Researcher: The target is an Hfq-related RNA-binding protein from an unclassified Synechococcus: MTYRFSLADRAVVTDFNTGIPSVRRLQKVIKDRETLEVKLNTGDVFVGQLRWQDPDCLCLADTEGRESLLWRSAIAFIKVRPQS

The starting antibody Fv, numbered sequentially along each chain, is: VH: EVQLVESGGGLVQPGRSLRLSCAASGFTFSEYSMHWVRQVPGKGLEWVSGIYLNGGSTGYVKSVKGRFTISRDNAKNSLYLQMNSLRAEDTALYYCVKRDYTPSISFGVLSWGQGTLVTVSS VL: DIQMTQSPSTLSASVGDRVTITCRASQSIVNFLAWYQQKPGKAPKFLIYKGSNLDRGTPSRFSGSGDGTEFSLTISSLQPDDFATYYCLEILTRPYTFGQGTKVEIK

Modelled complex:
């Protein structure tokens, strides 16, 4: 999988996005600007919109715009919050 | 010791403007989001507006959006609320509020000033 | 926006009584709920964060419980200093919302 892309990289199918249902769901979360509730293995809870994801991290922004980088390995579960 | 001192309140007629100020000390002002909360005397509390650390990301309660503007000057350790097109319903004691910033741990900790009274009346 | 419903609005009690105040959120706020105490002519004083964690200056007779949409504040043995108005606050998303308040009065 290539993290940095040229135009040619758009033509290359990476299994990260198409082979993993959780990644596909989170892509939809980003596209639809859904709000996530993310619980860490520590018990800490983060709530916000997912701005981007990479193989190791999620970038979550709260309603004040504060970004937190959450390592996938530290996450116990994710809930998608109702939009209204 | 955290100290928040509001000023600029007073009696004004509907439709006029007023600018509130809050002088902050006892903490590194630029590291904390700041807020205005108001209270009609003898009544409940209402969050009015908030502003992030460096003046990014502002928020307003629906009833003041478009009329009030929150701002901060981190060099002067000061928070401001510009209140335009004032209405009788804006009559309240306005508190300057500092929020503890750690959203996963201390999200609900607020430090409050003593408030400045705004009265909007004919 | 999240709506907070606090009850009762007024509570009459005697020193030594156990009192309980409730807040209900219109949607889950997880544990993003704080409790505040206010006496006449004073700014609100912080008591509890994350629904149940006592602030360092909060007497141990105070406790908070709940998570999601239903929260409560309990004073196990009411003291003279506890006659005040209490507010819950959700601080999950802007605009942040206070409950309507509960005035605890001498019976």
């Amino acid at each position: 999988m290539t993290y940095r892309f040229s135009l040619a990289d758009r033509a290359v199918v990476t299994d990260f996005n198409t082979g993993i249902p959780s990644v596909r769901r989170l892509q939809k979360v980003i596209k639809d600007r859904e709000t996530l509730e993310v619980k860490l293995n520590t018990g800490d809870v983060f709530v916000g919109q997912l701005r981007w994801q990479d193989p190791d991290c999620l970038c979550l922004a709260d309603t004040e715009g504060r970004e937190s980088l959450l390592w996938r390995s530290a996450i116990a579960f994710i809930k998608v919050r109702p939009q209204s | 010791e955290v100290q928040l001192v509001e000023s600029g309140g007073g009696l004004v007629q509907p439709g006029r403007s007023l600018r509130l100020s809050c002088a902050a000390s006892g903490f590194t002002f630029s590291e904390y989001s700041m807020h205005w909360v108001r209270q009609v005397p003898g009544k409940g509390l209402e969050w009015v507006s908030g502003i992030y650390l460096n003046g990014g990301s502002t928020g307003y309660v629906k009833s003041v959006k478009g009329r009030f503007t929150i701002s901060r000057d981190n060099a002067k350790n000061s928070l401001y609320l510009q209140m335009n097109s004032l209405r009788a319903e804006d009559t309240a004691l306005y508190y300057c509020v500092k929020r503890d910033y750690t959203p996963s741990i201390s999200f609900g900790v607020l430090s409050w000033g003593q408030g400045t009274l705004v009265t909007v009346s004919s | 926006d999240i709506q907070m419903t606090q009850s009762p609005s007024t509570l009459s009690a005697s020193v030594g009584d156990r009192v309980t105040i409730t807040c209900r959120a219109s949607q889950s706020i997880v544990n993003f709920l704080a409790w505040y105490q206010q006496k006449p002519g004073k700014a609100p004083k912080f008591l509890i964060y994350k629904g149940s964690n006592l602030d360092r200056g909060t007497p141990s007779r105070f406790s908070g419980s709940g998570d999601g949409t239903e929260f409560s504040l309990t004073i196990s043995s009411l003291q003279p200093d506890d006659f005040a108005t209490y507010y819950c606050l959700e601080i999950l998303t802007r605009p942040y919302t206070f409950g309507q308040g509960t005035k605890v009065e001498i019976k």

Modeller: Every structure and outcome here is a computed prediction, not a measurement.

Researcher: Heavy-chain Tyr52 rests against target Glu64 and Arg66, while heavy-chain Thr102 has no stable contact. Characterise the effect of Tyr52 to Arg with Thr102 to Ile.

Modeller: Favourable: predicted binding improves, and both mutations are kept. Arg52 hydrogen-bonds to the backbone of target Thr63 and Glu64 and lies against Glu64 and Gly65, despite the target's similarly charged Arg51 nearby. Ile102 stays uninvolved, and other contacts rearrange. Arg52 seems the likelier contributor, but this pair cannot establish that.

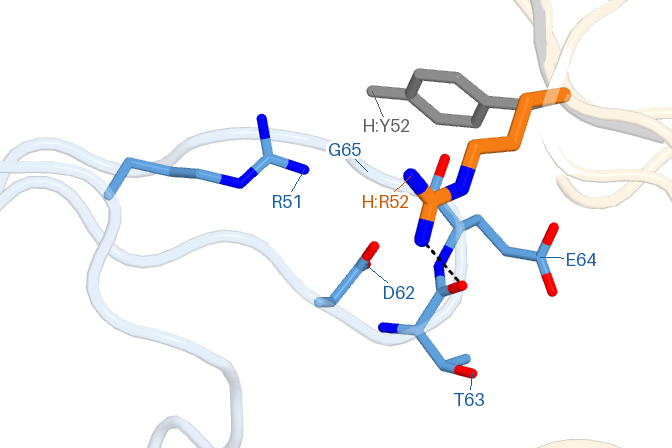
Heavy-chain Tyr52 to Arg near target Arg51, Thr63 and Glu64, with the old side chain gray, the new one orange and target residues blue. Only one of the repeated predictions is pictured each time, with dashes for its possible hydrogen bonds; the text counts only contacts that most of the models share.

Researcher: Heavy-chain Tyr32 grazes target Arg66, and heavy-chain Tyr101 leans on it. How does Tyr32 to His with Tyr101 to Asn fare against the best design so far?

Modeller: About equally in the prediction, so neither is kept. His32 still grazes Arg66, while Asn101 only brushes target Asp62 and Arg66. Neither tyrosine appears essential here.

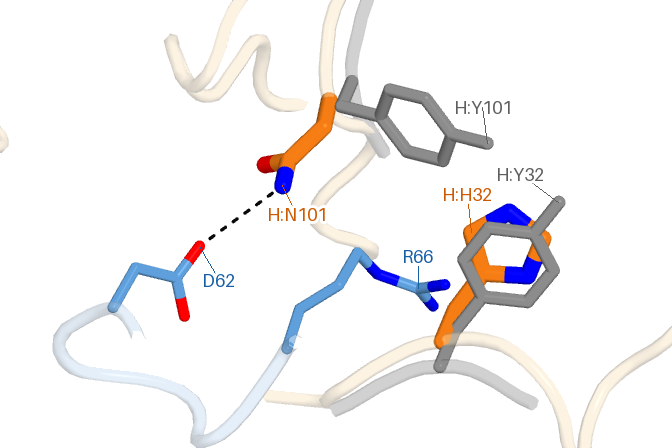
Heavy-chain Tyr32 to His and Tyr101 to Asn, with target Asp62 and Arg66.

Researcher: Light-chain Arg94 forms a salt bridge with target Glu64. Would Arg94 to Tyr improve the design?

Modeller: No, it is a predicted setback. Tyr94 hardly reaches Glu64. Contacts gained elsewhere probably cannot make up for the lost charge pairing.

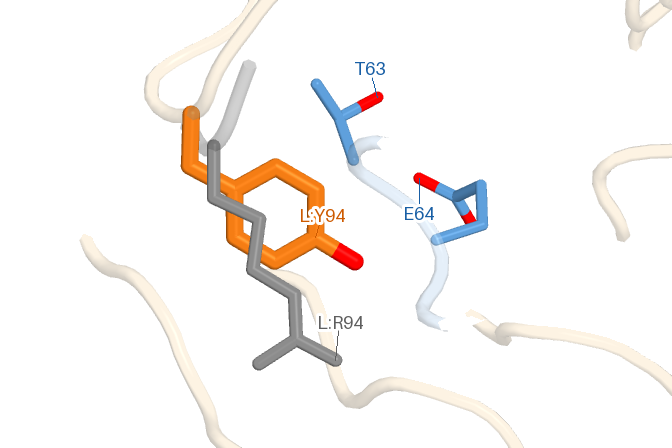
Light-chain Arg94 to Tyr, with target Thr63 and Glu64.

Researcher: Heavy-chain Leu53 brushes target Glu64, and light-chain Phe32 sits against target Val47. Evaluate Leu53 to Phe with Phe32 to Trp: better, worse or equivalent?

Modeller: A far worse binder, as modelled. No reliable pose emerges, so contacts cannot explain it. The larger side chains may crowd the interface, but either could be responsible.

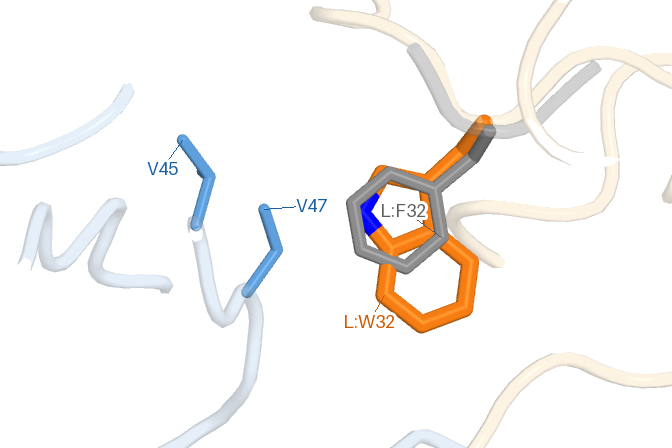
Light-chain Phe32 to Trp, with target Val45 and Val47.

Researcher: Suppose heavy-chain Tyr101 to Phe were present, where the ring meets target Arg66. Would this be a poorer binder?

Modeller: No, it is predicted to be about as good, and Tyr101 stays. Phenylalanine meets Arg66 too, suggesting the hydroxyl adds little at this stage.

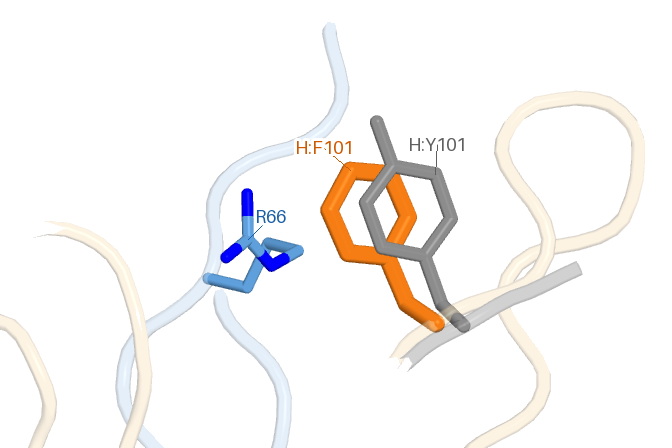
Heavy-chain Tyr101 to Phe, with target Arg66.

Researcher: Heavy-chain Ser106 skims target Phe46, and light-chain Tyr96 hydrogen-bonds to target Glu64. Characterise Ser106 to Gly with Tyr96 to Pro.

Modeller: Strongly unfavourable: predicted binding suffers greatly, and the candidate cannot be placed with confidence. Proline lacks the hydroxyl that engaged Glu64, and both mutations could alter loop shape, so their effects cannot be separated.

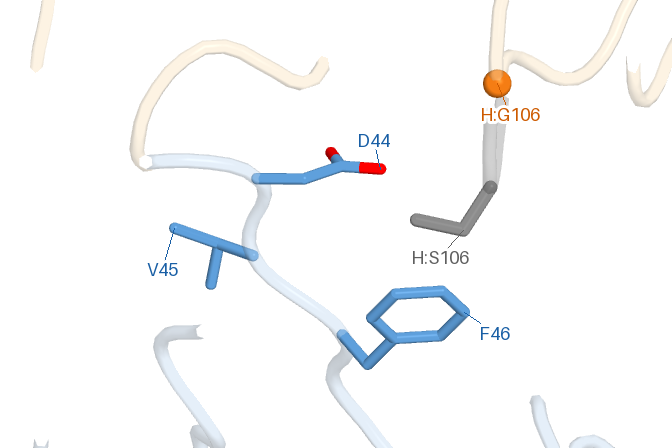
Heavy-chain Ser106 to Gly, overlaid on the earlier pose with target Asp44, Val45 and Phe46.

Researcher: Light-chain Asn31 has no lasting target contact. How does Asn31 to Tyr fare?

Modeller: It fares better in the prediction and is carried forward. Tyr31 lies against target Val45 and hydrogen-bonds to its backbone. Light-chain Phe32 also gains contact with Val45, and light-chain Tyr96 with target Thr63. Tyrosine probably spans a gap that asparagine cannot, offering this strand both a nonpolar surface and a polar partner.

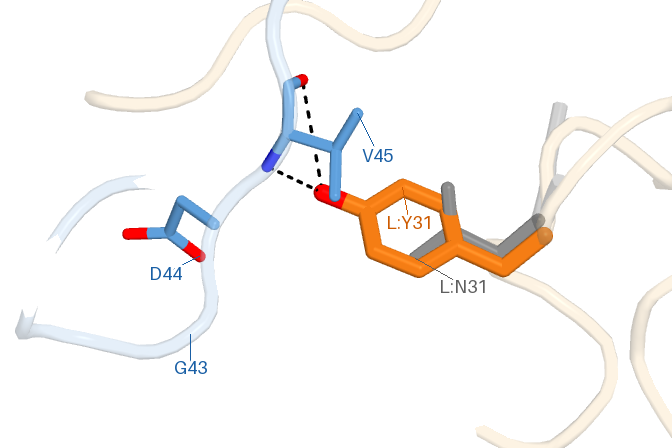
Light-chain Asn31 to Tyr, with target Gly43, Asp44 and Val45.

Researcher: Heavy-chain Phe29 makes no consistent target contact. Would Phe29 to Leu improve on the best design so far?

Modeller: No, the computed change is lateral, and it is not kept. Leu29 also stays off the target, and the shifts in other contacts seem to balance out.

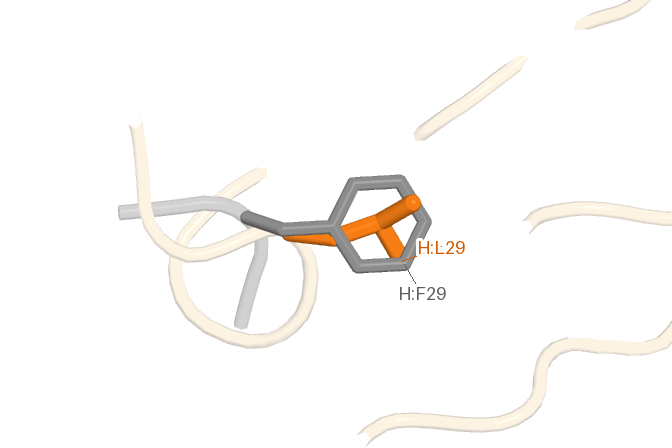
Heavy-chain Phe29 to Leu, with no target residue close enough to draw.

Researcher: Heavy-chain Ser106 now rests on target Phe46. Is Ser106 to Leu better, worse or equivalent?

Modeller: Equivalent, by prediction, so serine stays. Leucine only skims target Phe46, Arg66 and Ser68, so its extra bulk apparently finds no snug fit.

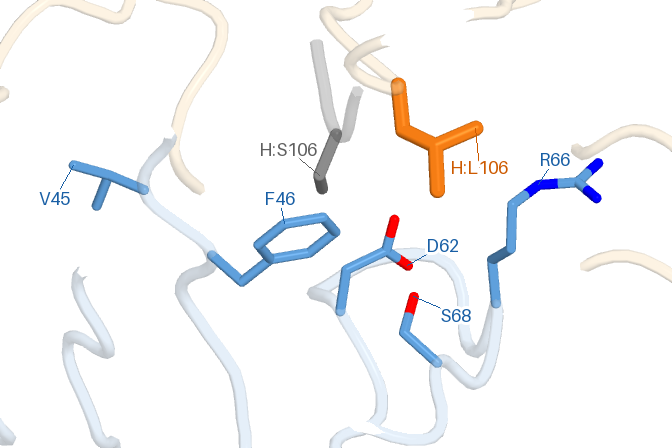
Heavy-chain Ser106 to Leu, with target Phe46, Arg66 and Ser68.

Researcher: Heavy-chain Tyr32 still grazes target Arg66. Would Tyr32 to Leu make a poorer binder?

Modeller: No, expected binding is about the same, and tyrosine stays. Leu32 grazes Arg66 too, while light-chain Tyr96 loses contact with target Thr63. Like the histidine candidate, this suggests a tolerant, peripheral position.

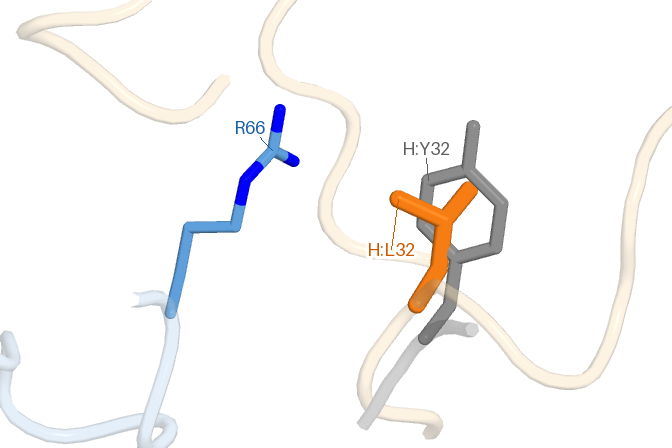
Heavy-chain Tyr32 to Leu, with target Arg66.

Researcher: Heavy-chain Arg52, near target Arg51, hydrogen-bonds to the target's Thr63 backbone and contacts Glu64 and Gly65. Characterise Arg52 to Leu.

Modeller: Unfavourable: modelled binding suffers. Leu52 keeps only the Glu64 contact, and heavy-chain Ser33 and light-chain Tyr96 lose some packing, although light-chain Leu92 and Arg94 gain hydrogen bonds to Thr63. Arginine's reach and polar tip seem to outweigh any repulsion from Arg51.

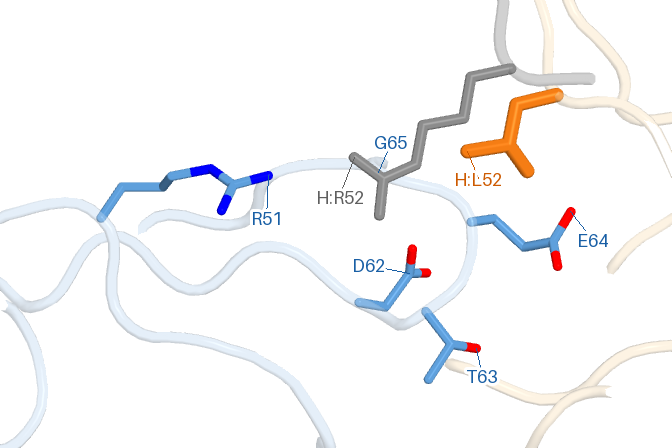
Heavy-chain Arg52 to Leu, with target Arg51, Thr63, Glu64 and Gly65.

Researcher: Heavy-chain Ser33 sits against target Glu64 and hydrogen-bonds to it. How does Ser33 to Lys fare?

Modeller: Far worse in the prediction, with no dependable pose to inspect. Lysine complements glutamate's charge, but is probably too long for a space that suits serine.

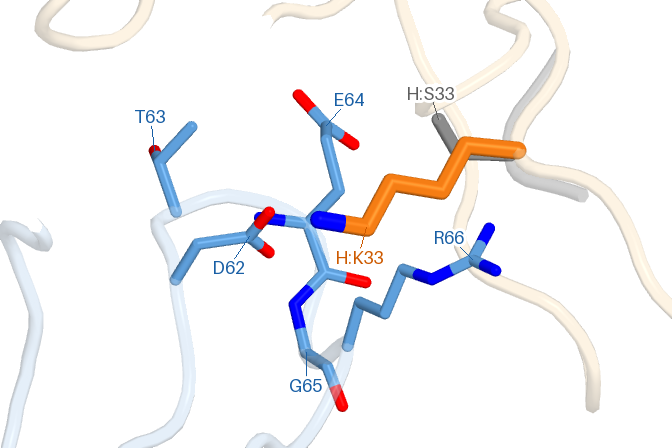
Heavy-chain Ser33 to Lys, overlaid on the earlier pose with target Asp62 through Arg66.

Researcher: Light-chain Ser28 hydrogen-bonds through its backbone to target Arg81. Would Ser28 to Arg be an improvement?

Modeller: No, a large predicted setback. Arg28 keeps that bond and gains a salt bridge with target Glu37, but sits near target Lys79 and Arg81. Light-chain Tyr96 also loses contact with target Thr63. Repulsion from the two positive neighbours plausibly outweighs the new bridge.

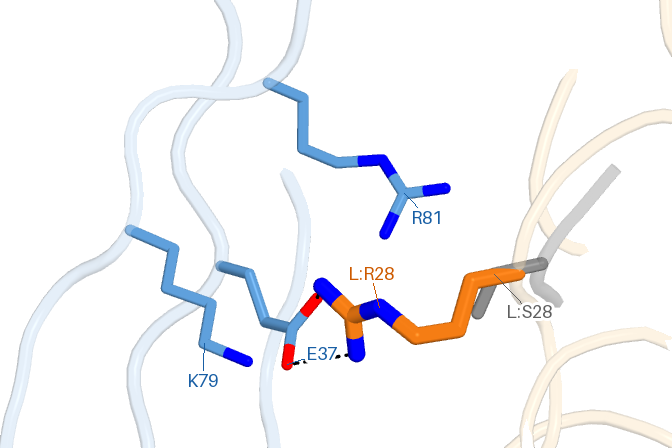
Light-chain Ser28 to Arg, with target Glu37, Lys79 and Arg81.

Researcher: Light-chain Leu92 nestles against target Val47. Evaluate Leu92 to Arg.

Modeller: A far worse binder, as computed. Arg92 makes a backbone hydrogen bond to target Thr63 but gives up Val47. Light-chain Ser28, Val30 and Tyr96 lose their respective contacts with target Arg81, Val45 and Thr63. A long, charged side chain probably unsettles this hydrophobic patch.

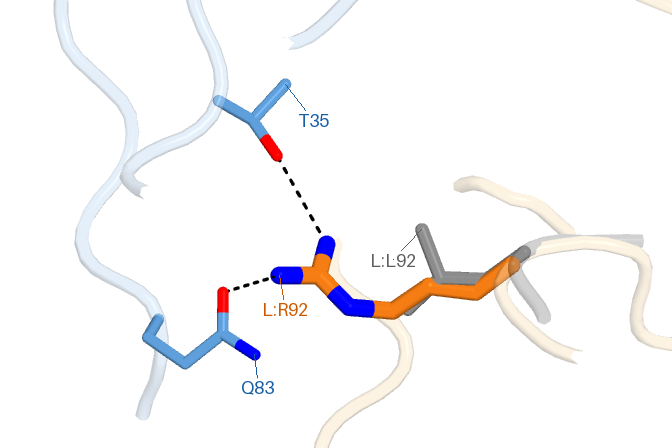
Light-chain Leu92 to Arg, with the old binder overlaid on the new pose near target Thr35 and Gln83.

Researcher: Heavy-chain Arg99 began with a salt bridge to target Glu64 but now simply lies against it. Suppose Arg99 to His were present: would the binder be poorer?

Modeller: No, it is predicted to be better, and the mutation is kept. His99 lies against Glu64 too, so the contacts do not explain the gain. A more compact side chain may be easier to accommodate.

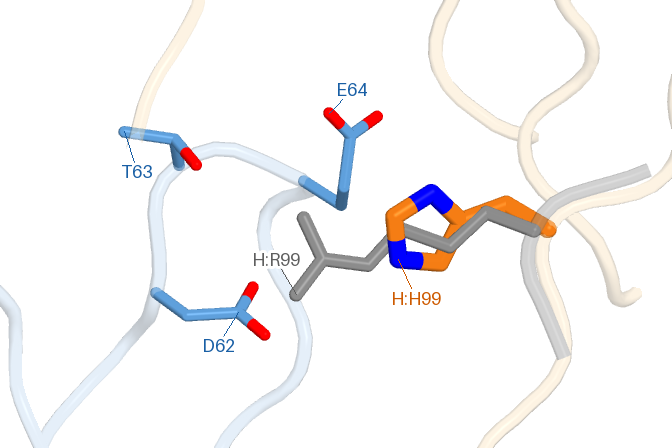
Heavy-chain Arg99 to His, with target Asp62, Thr63 and Glu64.

Researcher: Heavy-chain Tyr101 now contacts target Asp62 and Arg66, hydrogen-bonding to the former, and light-chain Leu92 meets target Val47. Characterise Tyr101 to Met with Leu92 to Tyr.

Modeller: Unfavourable: predicted binding suffers. Met101 only brushes Asp62 and Arg66. Tyr92 keeps Val47, contacts target Arg81 and hydrogen-bonds to target Glu37, while heavy-chain Glu31 gains a backbone hydrogen bond to Arg66. However, light-chain Ser28 loses Arg81 and light-chain Val30 loses Glu37. Tyr92 may displace its neighbours, though either mutation could cause the decline.

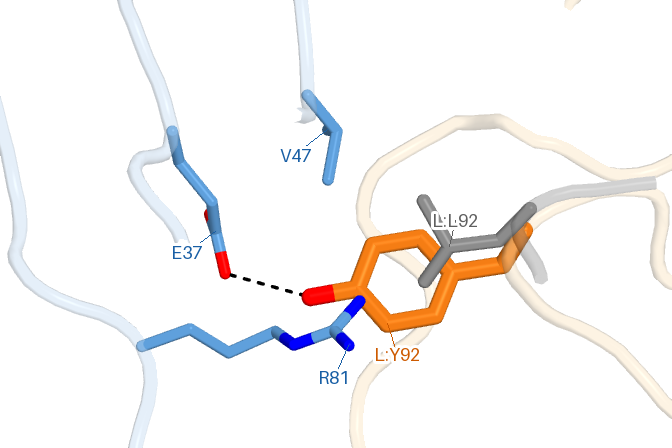
Light-chain Leu92 to Tyr, with target Glu37, Val47 and Arg81.

Researcher: Which design is best overall?

Modeller: The one combining heavy-chain Tyr52 to Arg, Thr102 to Ile and Arg99 to His with light-chain Asn31 to Tyr. It has a confidently modelled interface and is predicted to bind far better than the start: VH: EVQLVESGGGLVQPGRSLRLSCAASGFTFSEYSMHWVRQVPGKGLEWVSGIRLNGGSTGYVKSVKGRFTISRDNAKNSLYLQMNSLRAEDTALYYCVKHDYIPSISFGVLSWGQGTLVTVSS VL: DIQMTQSPSTLSASVGDRVTITCRASQSIVYFLAWYQQKPGKAPKFLIYKGSNLDRGTPSRFSGSGDGTEFSLTISSLQPDDFATYYCLEILTRPYTFGQGTKVEIK

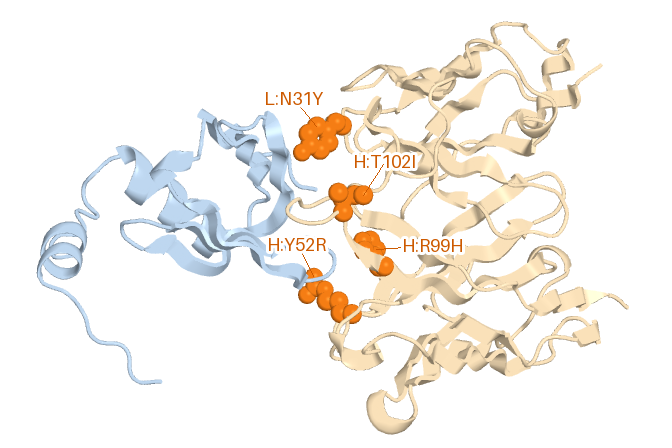
The whole final complex, with the target pale blue, the binder pale orange and side chains that differ from the start as orange spheres.

Researcher: What does this target want from a binder?

Modeller: The predictions favor engaging two areas. Around the target's Glu64 loop, they favor small, polar heavy-chain Ser33, long, hydrogen-bonding heavy-chain Arg52 and compact heavy-chain His99, with a salt bridge from light-chain Arg94 and a hydrogen bond from light-chain Tyr96. Along the target's Val45 and Val47 strand, they favor nonpolar packing from light-chain Val30, Phe32 and Leu92, extended by Tyr31, which also bonds to the target backbone.

They disfavor lysine at heavy-chain 33, leucine at heavy-chain 52, tyrosine at light-chain 94, and arginine at light-chain 28 or 92. Positive charge appears to suit this target only where it has room, has a partner worth any nearby repulsion, and leaves the hydrophobic contacts intact.